# Fitting a helical minibinder to MbtK

How can a small protein grip a surface where acidic and basic side chains lie close to exposed backbone and small nonpolar groups? Water already satisfies the polar atoms, so a binder that covers them must offer something in exchange. That is the problem at this site on lysine N-acyltransferase MbtK from Streptomycetaceae, approached here with an 82-residue minibinder.

The target sequence is: MRETPQGGIAGEATLLVPATEEHLPLLARWFADPEFVRGWGGRPLTREEVAAKYTGRRRPAVESLLVLQGADPVGYAQYVPAGPLEGGIDMVLLPRAQGRGLGPDAARALVRHLHTVLGWERVTVDPEACDHRAVRAWTKAGFRPVGPQGSQLLMESLE

The starting binder is: VELTPRQRQRAARYEAAARELKARGIDPDDPRFVRAMAERFDPDGGPDDVDALRAAFFAVFPDLDRKDFSELLRMVRREVNR

Structure prediction before any mutation:
């Protein structure tokens, strides 16, 4: 594993970098694809919707990130503060990158960064409870169930 | 999913505020929307109050997705925890 460049959050096999306006063509293509969006949740988005939501325009309320494997963009991630020392994260990988441990690797790196750099004491995720693949992936990343939240399962990682 | 009578009452309060803001062109990403939901949010209501807010959100914005709700909920919690 190479040393992390300044501005990146490095896992063992992944690197999280800020998503910016420069990434809009890539992100617009991903979020227009129904298969990708099924992994994220919701409906395909227009280019304008992606630009507004996922290119970093909502900082610091939503921090948008690109998941890289080497130089290859393989997914999207974000974190959203929910208090001074806590907040939530979410992540989706391209179908071709799933099932290879990349999601848990990037999630562990992000959680470590939130704890050690931002001082968060609690990190949460809220996958659909029936999405057993997502629940298993978050469990591998160190999240534990808290309880139901509607159709979703609230899970947490504590410092 | 089926709401309890208390949850329906709370959902109606969230929904009324959300419809008023939508009529003025104020989106869930707008700090005014977040603040209005936060003013009504019960921090001790647990999953039941979250379910009421969720039901109201999708009643008013049926074309938005679950990620939009998750983001709103976190922003509401941040506003409440200020």
């Amino acid at each position: 594993m190479r040393e992390t460049p300044q501005g990146g959050i490095a896992g063992e096999a992944t690197l999280l970098v800020p998503a910016t306006e420069e990434h809009l063509p890539l992100l617009a293509r991903w979020f227009a694809d129904p298969e990708f969006v099924r992994g994220w949740g919701g409906r395909p988005l227009t280019r304008e919707e992606v630009a507004a939501k996922y290119t970093g325009r909502r900082r610091p309320a939503v921090e948008s990130l690109l998941v890289l494997q080497g130089a290859d963009p393989v997914g999207y991630a974000q974190y959203v503060p929910a208090g001074p020392l806590e907040g939530g994260i979410d992540m989706v990988l391209l179908p071709r990158a799933q099932g290879r441990g990349l999601g848990p690797d990037a999630a562990r790196a992000l959680v470590r960064h939130l704890h050690t750099v931002l001082g968060w004491e609690r990190v949460t995720v809220d996958p659909e409870a029936c999405d057993h693949r997502a629940v298993r992936a978050w469990t591998k990343a160190g999240f534990r169930p808290v309880g139901p939240q509607g159709s979703q399962l609230l899970m947490e990682s504590l410092e | 999913v089926e709401l309890t009578p208390r949850q329906r009452q709370r959902a109606a309060r969230y929904e009324a505020a959300a419809r008023e803001l939508k009529a003025r062109g104020i989106d869930p990403d707008d700090p005014r929307f977040v603040r209005a939901m936060a003013e009504r949010f019960d921090p001790d209501g647990g999953p039941d109050d979250v379910d009421a807010l969720r039901a109201a959100f999708f009643a008013v914005f049926p074309d938005l997705d679950r990620k939009d709700f998750s983001e709103l909920l976190r922003m509401v919690r941040r506003e409440v925890n200020r």

All structures and outcomes here are computed predictions, and none has been tested by experiment. Each variant is made from the best design so far and compared with it, and mutations are always in the binder.

## Helix 4 and the target's strands

Does R74K hurt or help binding to the target? Neither, by prediction, so R74 stays. From helix 4, the binder's arginine lies against target V80, A82 and G88, forms a salt bridge with D126 and hydrogen-bonds to the T124 backbone. Lysine keeps the packing and the salt bridge, which suggests that the backbone bond is dispensable.

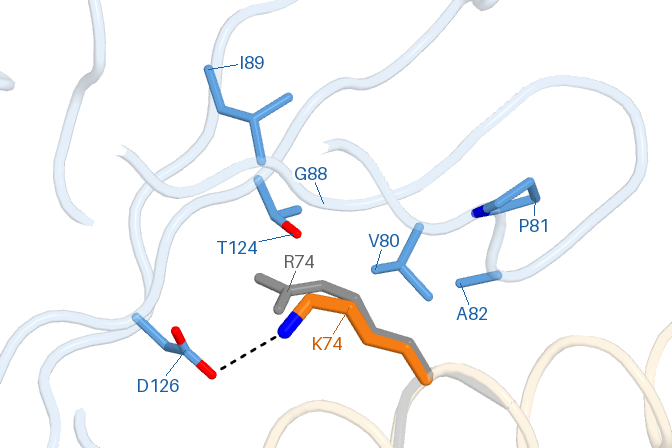
R74K near target V80, T124 and D126, with the old side chain gray, the new one orange and target residues blue. In every panel, a dashed line is a polar contact in that particular model; the text counts only contacts that most of the models share.

Were the binder to carry L73F and R74A, how would it fare? Likely worse, and the pair is dropped. A74 loses the bonds to target D126 and T124 and only grazes V80, P81 and A82. F73 gives up leucine's faint touch on target Q149. A new salt bridge from binder R77 to target E86 apparently cannot compensate. The shortened residue 74 is the likelier cause, though neither mutation is isolated.

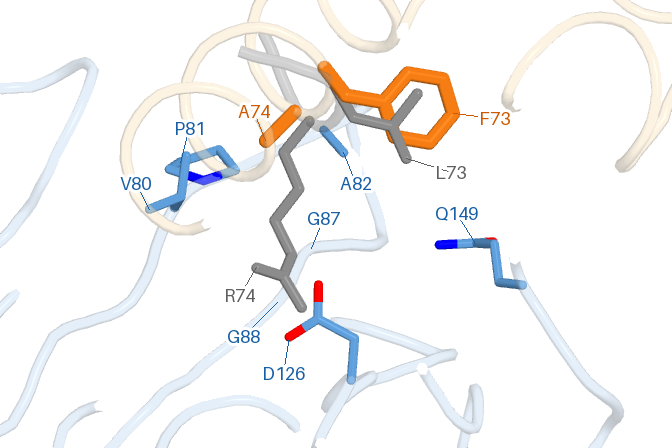
R74A and L73F with target V80, A82, D126 and Q149.

Is binding impaired by D51Y with R78S? Yes, it is predicted to weaken, so neither is kept. Y51, in helix 3, sits more closely against target G150. S78 still bonds to the target's A82 backbone but leaves P81, while binder R74 loses its hold on V80 and T124. Those losses may outweigh the gains, which include a salt bridge from binder D65 to target K53.

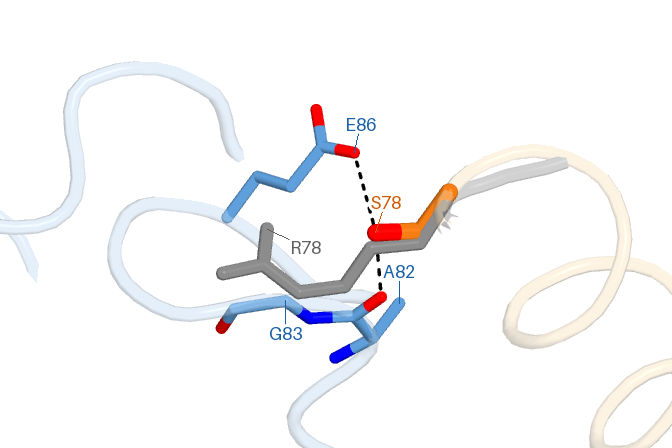
R78S beside target A82, G83 and E86, with the old binder laid onto the new pose.

Does R74E help binding or hurt it? It hurts predicted binding badly and is discarded. Of arginine's contacts, glutamate retains only the one with target V80, and it brings a negative charge near D126. Since lysine serves well here, the reversal of charge is the probable explanation.

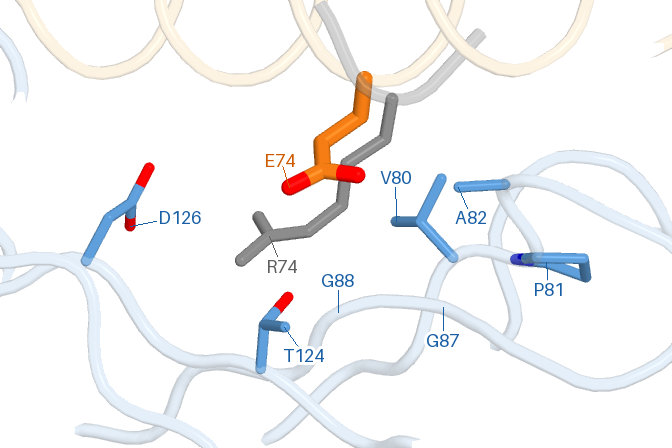
R74E among target V80, G88, T124 and D126.

How would a variant with R54M and R78E compare with the best design so far? Likely on par, and it is not adopted. M54, in helix 3, forfeits hydrogen bonds to target Q149 and Q152. E78 still rests on target P81 and A82, and bonds to the G83 backbone in place of A82. Neither arginine seems essential, although opposing effects could cancel.

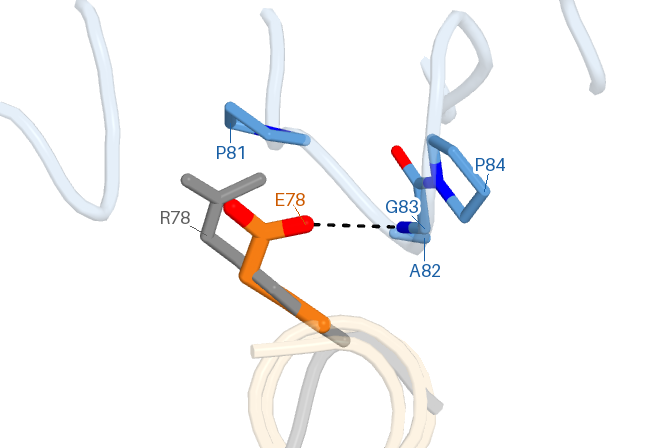
R78E alongside target P81, A82, G83 and P84.

## The ends of helix 4 and their surroundings

Do R6E and R66S impair binding? Not at all: predicted binding improves, and both are carried forward. Position 6, in helix 1, has no lasting target contact before or after. At the start of helix 4, serine replaces arginine's packing and salt bridge with target E128 by a hydrogen bond, and binder R54 gains a bond to target S151. A small polar group may fit better here, but the binder's more negative overall charge could also contribute.

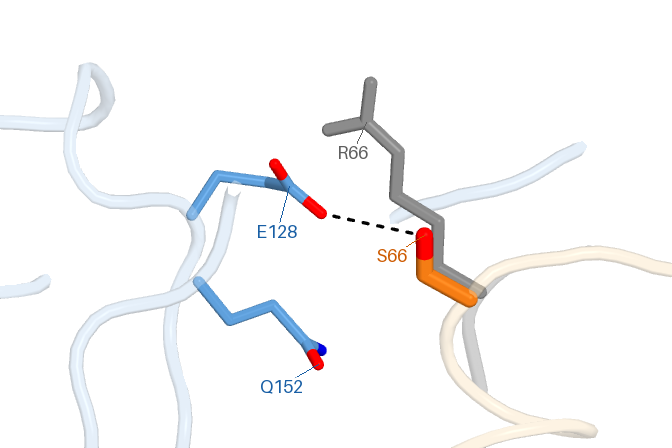
R66S near target E128 and Q152.

Do D68E and S70W hurt or help? They are predicted to hurt greatly and are rejected. Beforehand, binder D68 pairs with target K53, and S70 hydrogen-bonds to target D126 and Q152. The variant cannot be placed reliably on the target, so its contacts are unknown. Tryptophan may simply be too large for the space serine occupies, though the longer acid could share the blame.

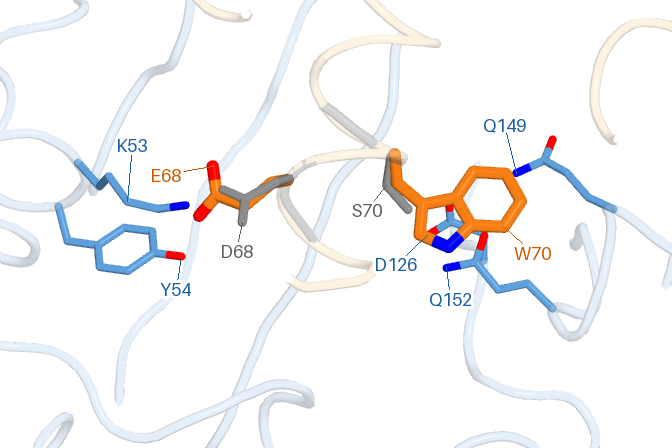
S70W and D68E laid onto the earlier design's pose, near target K53, D126 and Q152.

With P47V, how would the binder fare? Probably about the same, so proline remains. This helix 3 residue only brushes target P148, and valine makes no persistent contact, as fits a peripheral position. A salt bridge appears between binder E71 and target K53 without evident benefit.

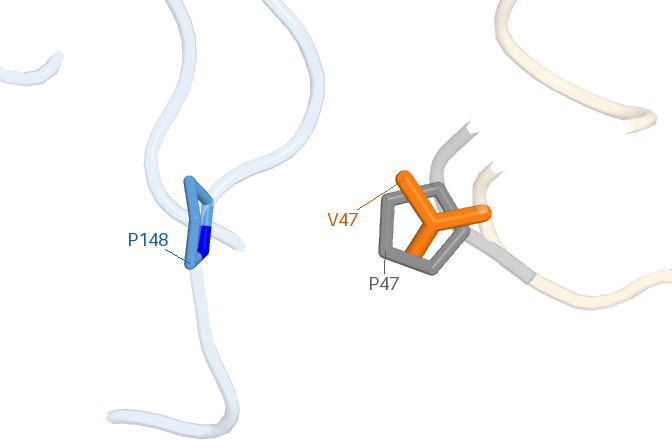
P47V next to target P148.

Is binding impaired by R78P with N81Y? Yes, severely in the prediction, and both are dropped. P78 keeps contact with target A82 but loses P81 and the backbone hydrogen bond. Y81 leaves target A82 for R122, Q149 and L154. The binder shifts, and its S66 parts from target E128. Proline lacks an amide hydrogen and may distort the helix, while the bulky tyrosine may favor another position on the surface.

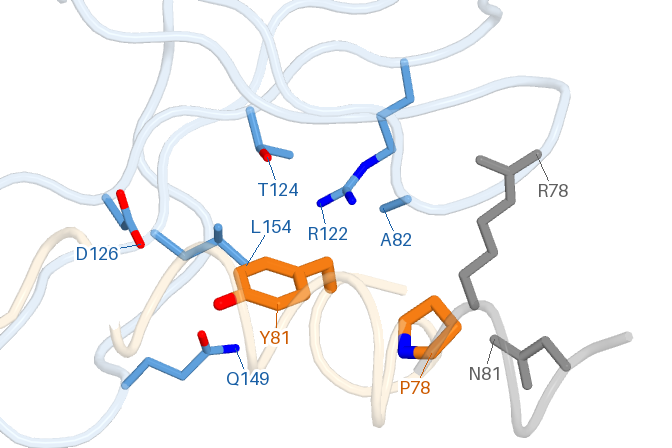
N81Y and R78P with target A82, R122, Q149 and L154, the old binder laid onto the new pose.

Do F69N and E71F help or hurt? Modelled binding suffers greatly, so neither survives. Binder F69 originally just skims target Q152, whereas E71 pairs with target R58 and hydrogen-bonds to Q78. No trustworthy arrangement emerges for the variant. Phenylalanine cannot replace those polar bonds, and losing the ring at 69 might also loosen the binder's own fold.

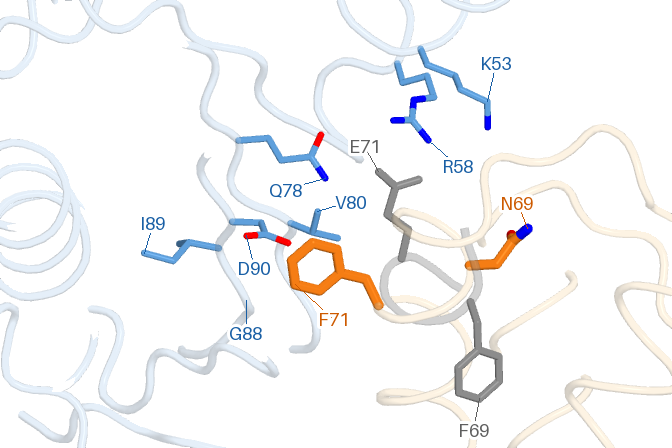
E71F and F69N with target K53, R58, Q78 and V80.

Were the binder to carry R78N, how would it compare? Likely better, and N78 joins the best design so far. Asparagine preserves the packing on target P81 and A82 and bonds to the G83 backbone in place of A82. Farther away, binder D65 and D68 gain salt bridges to target R43. A short amide plausibly suits exposed backbone, but E78 also reaches G83 in a variant that does not improve, so that bond may be only part of the reason.

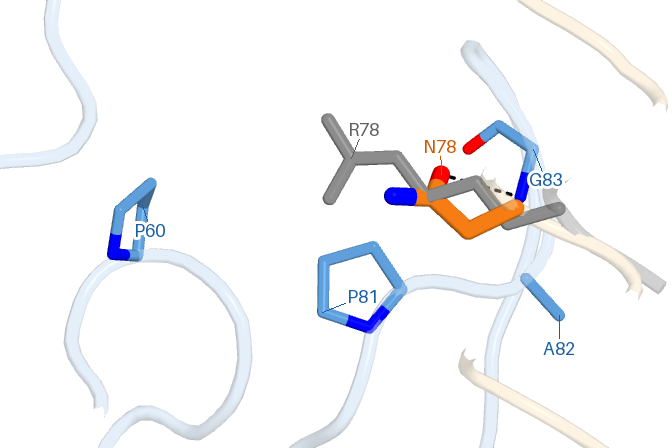
R78N beside target P81, A82 and G83.

## The charged middle of the interface

Does K67Q impair binding? No, binding is expected to hold, but without a gain K67 stays. The lysine lies against target W40 and G41, bonds to the W40 backbone and forms a salt bridge with D90. Glutamine still touches W40 and hydrogen-bonds to D90, though the binder's bridges to target R43 disappear. A neutral donor seems adequate here.

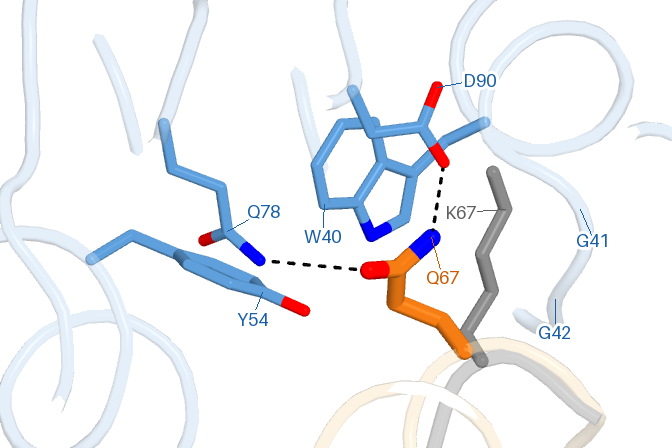
K67Q near target W40, G41 and D90.

Does E71M hurt or help the binder? It hurts computed binding and is set aside. Glutamate bridges to target K53 and R58 and hydrogen-bonds to Q78, while methionine settles against V62 and V80 instead. Nonpolar packing appears to be a poor exchange for an acid facing these basic residues.

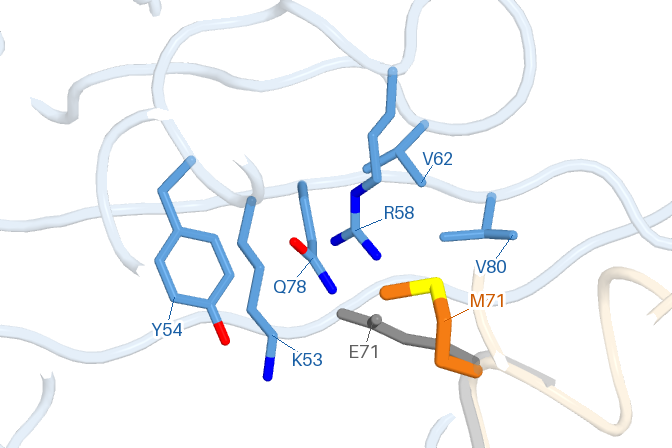
E71M among target K53, R58, V62, Q78 and V80.

How would the binder fare with E71D and R77Q? Likely better, and both are carried forward. The shorter acid keeps target R58 and Q78 while releasing K53. Q77 rests on target A82 just as arginine does, and binder M75 now meets target A61. Shorter side chains may let the helix settle more snugly, but neither mutation can take the credit alone.

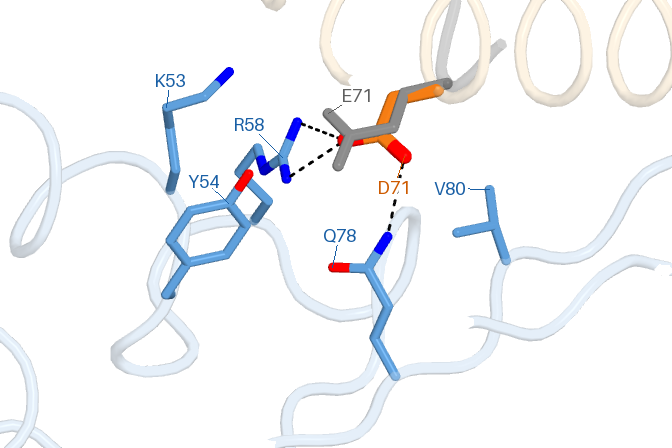
E71D with target K53, R58 and Q78.

## Along helices 3 and 4

Is binding impaired by R54S with L73H? No, it is predicted to be preserved, and the design stays as it is. S54 loses the bond to the target's Q149 backbone, and H73, like leucine, hardly reaches Q149. Binder S70 also lets go of target Q152. Together with the R54M variant, this suggests that these polar contacts add little.

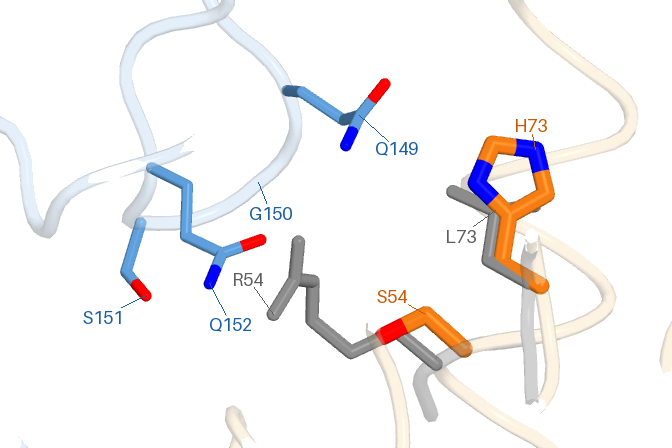
R54S and L73H near target Q149, G150, S151 and Q152.

Do S66R and Q77Y help or hurt? They sharply hurt predicted binding and are discarded. R66 trades serine's hydrogen bond to target E128 for glancing contact with G41 and E128, and Y77 leaves target A82. The binder moves, losing packing on target R58 and G42 while its D51 engages G150 and S151. Larger residues at both positions may keep the helix from seating as before.

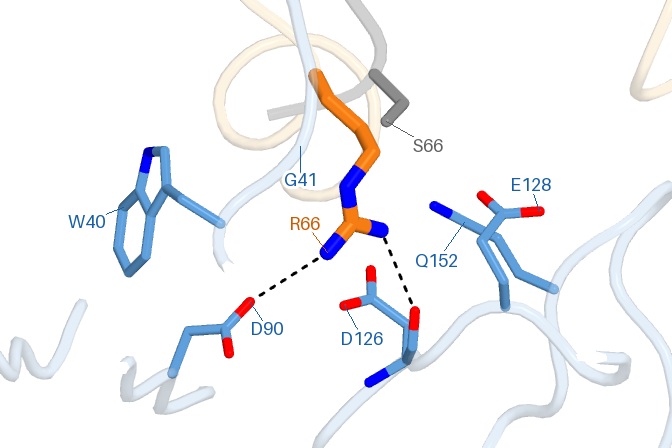
S66R with target W40, G41 and E128.

Were the binder to carry Q77Y and N78R, how would it do? Likely worse, so Q77 and N78 remain. This time tyrosine stays on target A82. R78 retains target P81 and A82 but lacks the bond to G83, and binder M75 loses target A61. The result agrees with the earlier advantage of asparagine, although tyrosine may contribute.

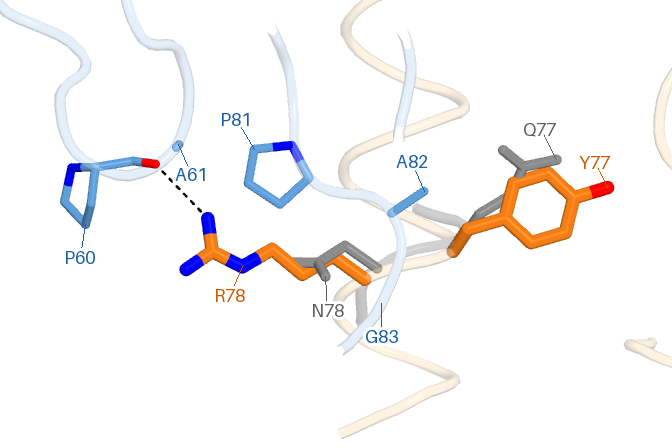
N78R and Q77Y beside target A61, P81, A82 and G83.

Do P47G and R74F impair binding? Yes, the predicted loss is large, and neither is kept. Position 47 has no stable target contact either way. F74 still covers target V80 and G88 but loses A82, the T124 hydrogen bond and the D126 salt bridge. Binder S66, D68 and S70 lose polar contacts too. The missing positive charge fits the other results at 74, though glycine could also destabilize helix 3.

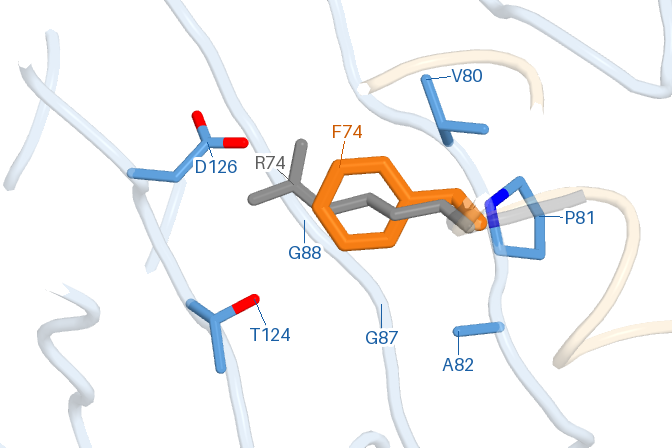
R74F among target V80, G88, T124 and D126.

## The interface as a whole

The best design overall carries R6E, R66S, E71D, R77Q and R78N. It is predicted to bind far better than the starting binder, with a confidently modelled interface.

Its sequence is: VELTPEQRQRAARYEAAARELKARGIDPDDPRFVRAMAERFDPDGGPDDVDALRAAFFAVFPDLDSKDFSDLLRMVQNEVNR

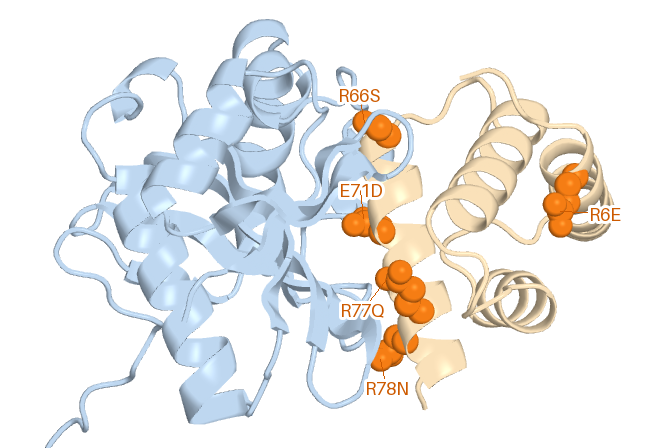
The final complex, with the target pale blue, the binder pale orange and side chains that differ from the start as orange spheres.

The predictions favor a binder whose helix 4 matches the target's charges. Position 74 wants a long, positive side chain, arginine or lysine, that crosses target V80, A82 and G88 and pairs with D126. Position 71 wants an acid facing target R58 and Q78, with aspartate in the best design. At 67, either lysine or glutamine can lie on target W40 and bond to D90. Binder D29, D65 and D68 supply further acids for target R58, R43 and K53, though their separate contributions are untested.

Around these, the predictions favor modest polar residues: serine at 66 for target E128, serine at 70 for D126, glutamine at 77 against A82, and asparagine at 78 along P81, A82 and G83. Binder positions 47 and 54 appear tolerant. The clearest things to avoid are losing the positive charge at 74 and making 71 nonpolar. On the weaker evidence of paired mutations, the predictions also disfavor proline at 78 and bulky replacements at 66, 70, 77 and 81.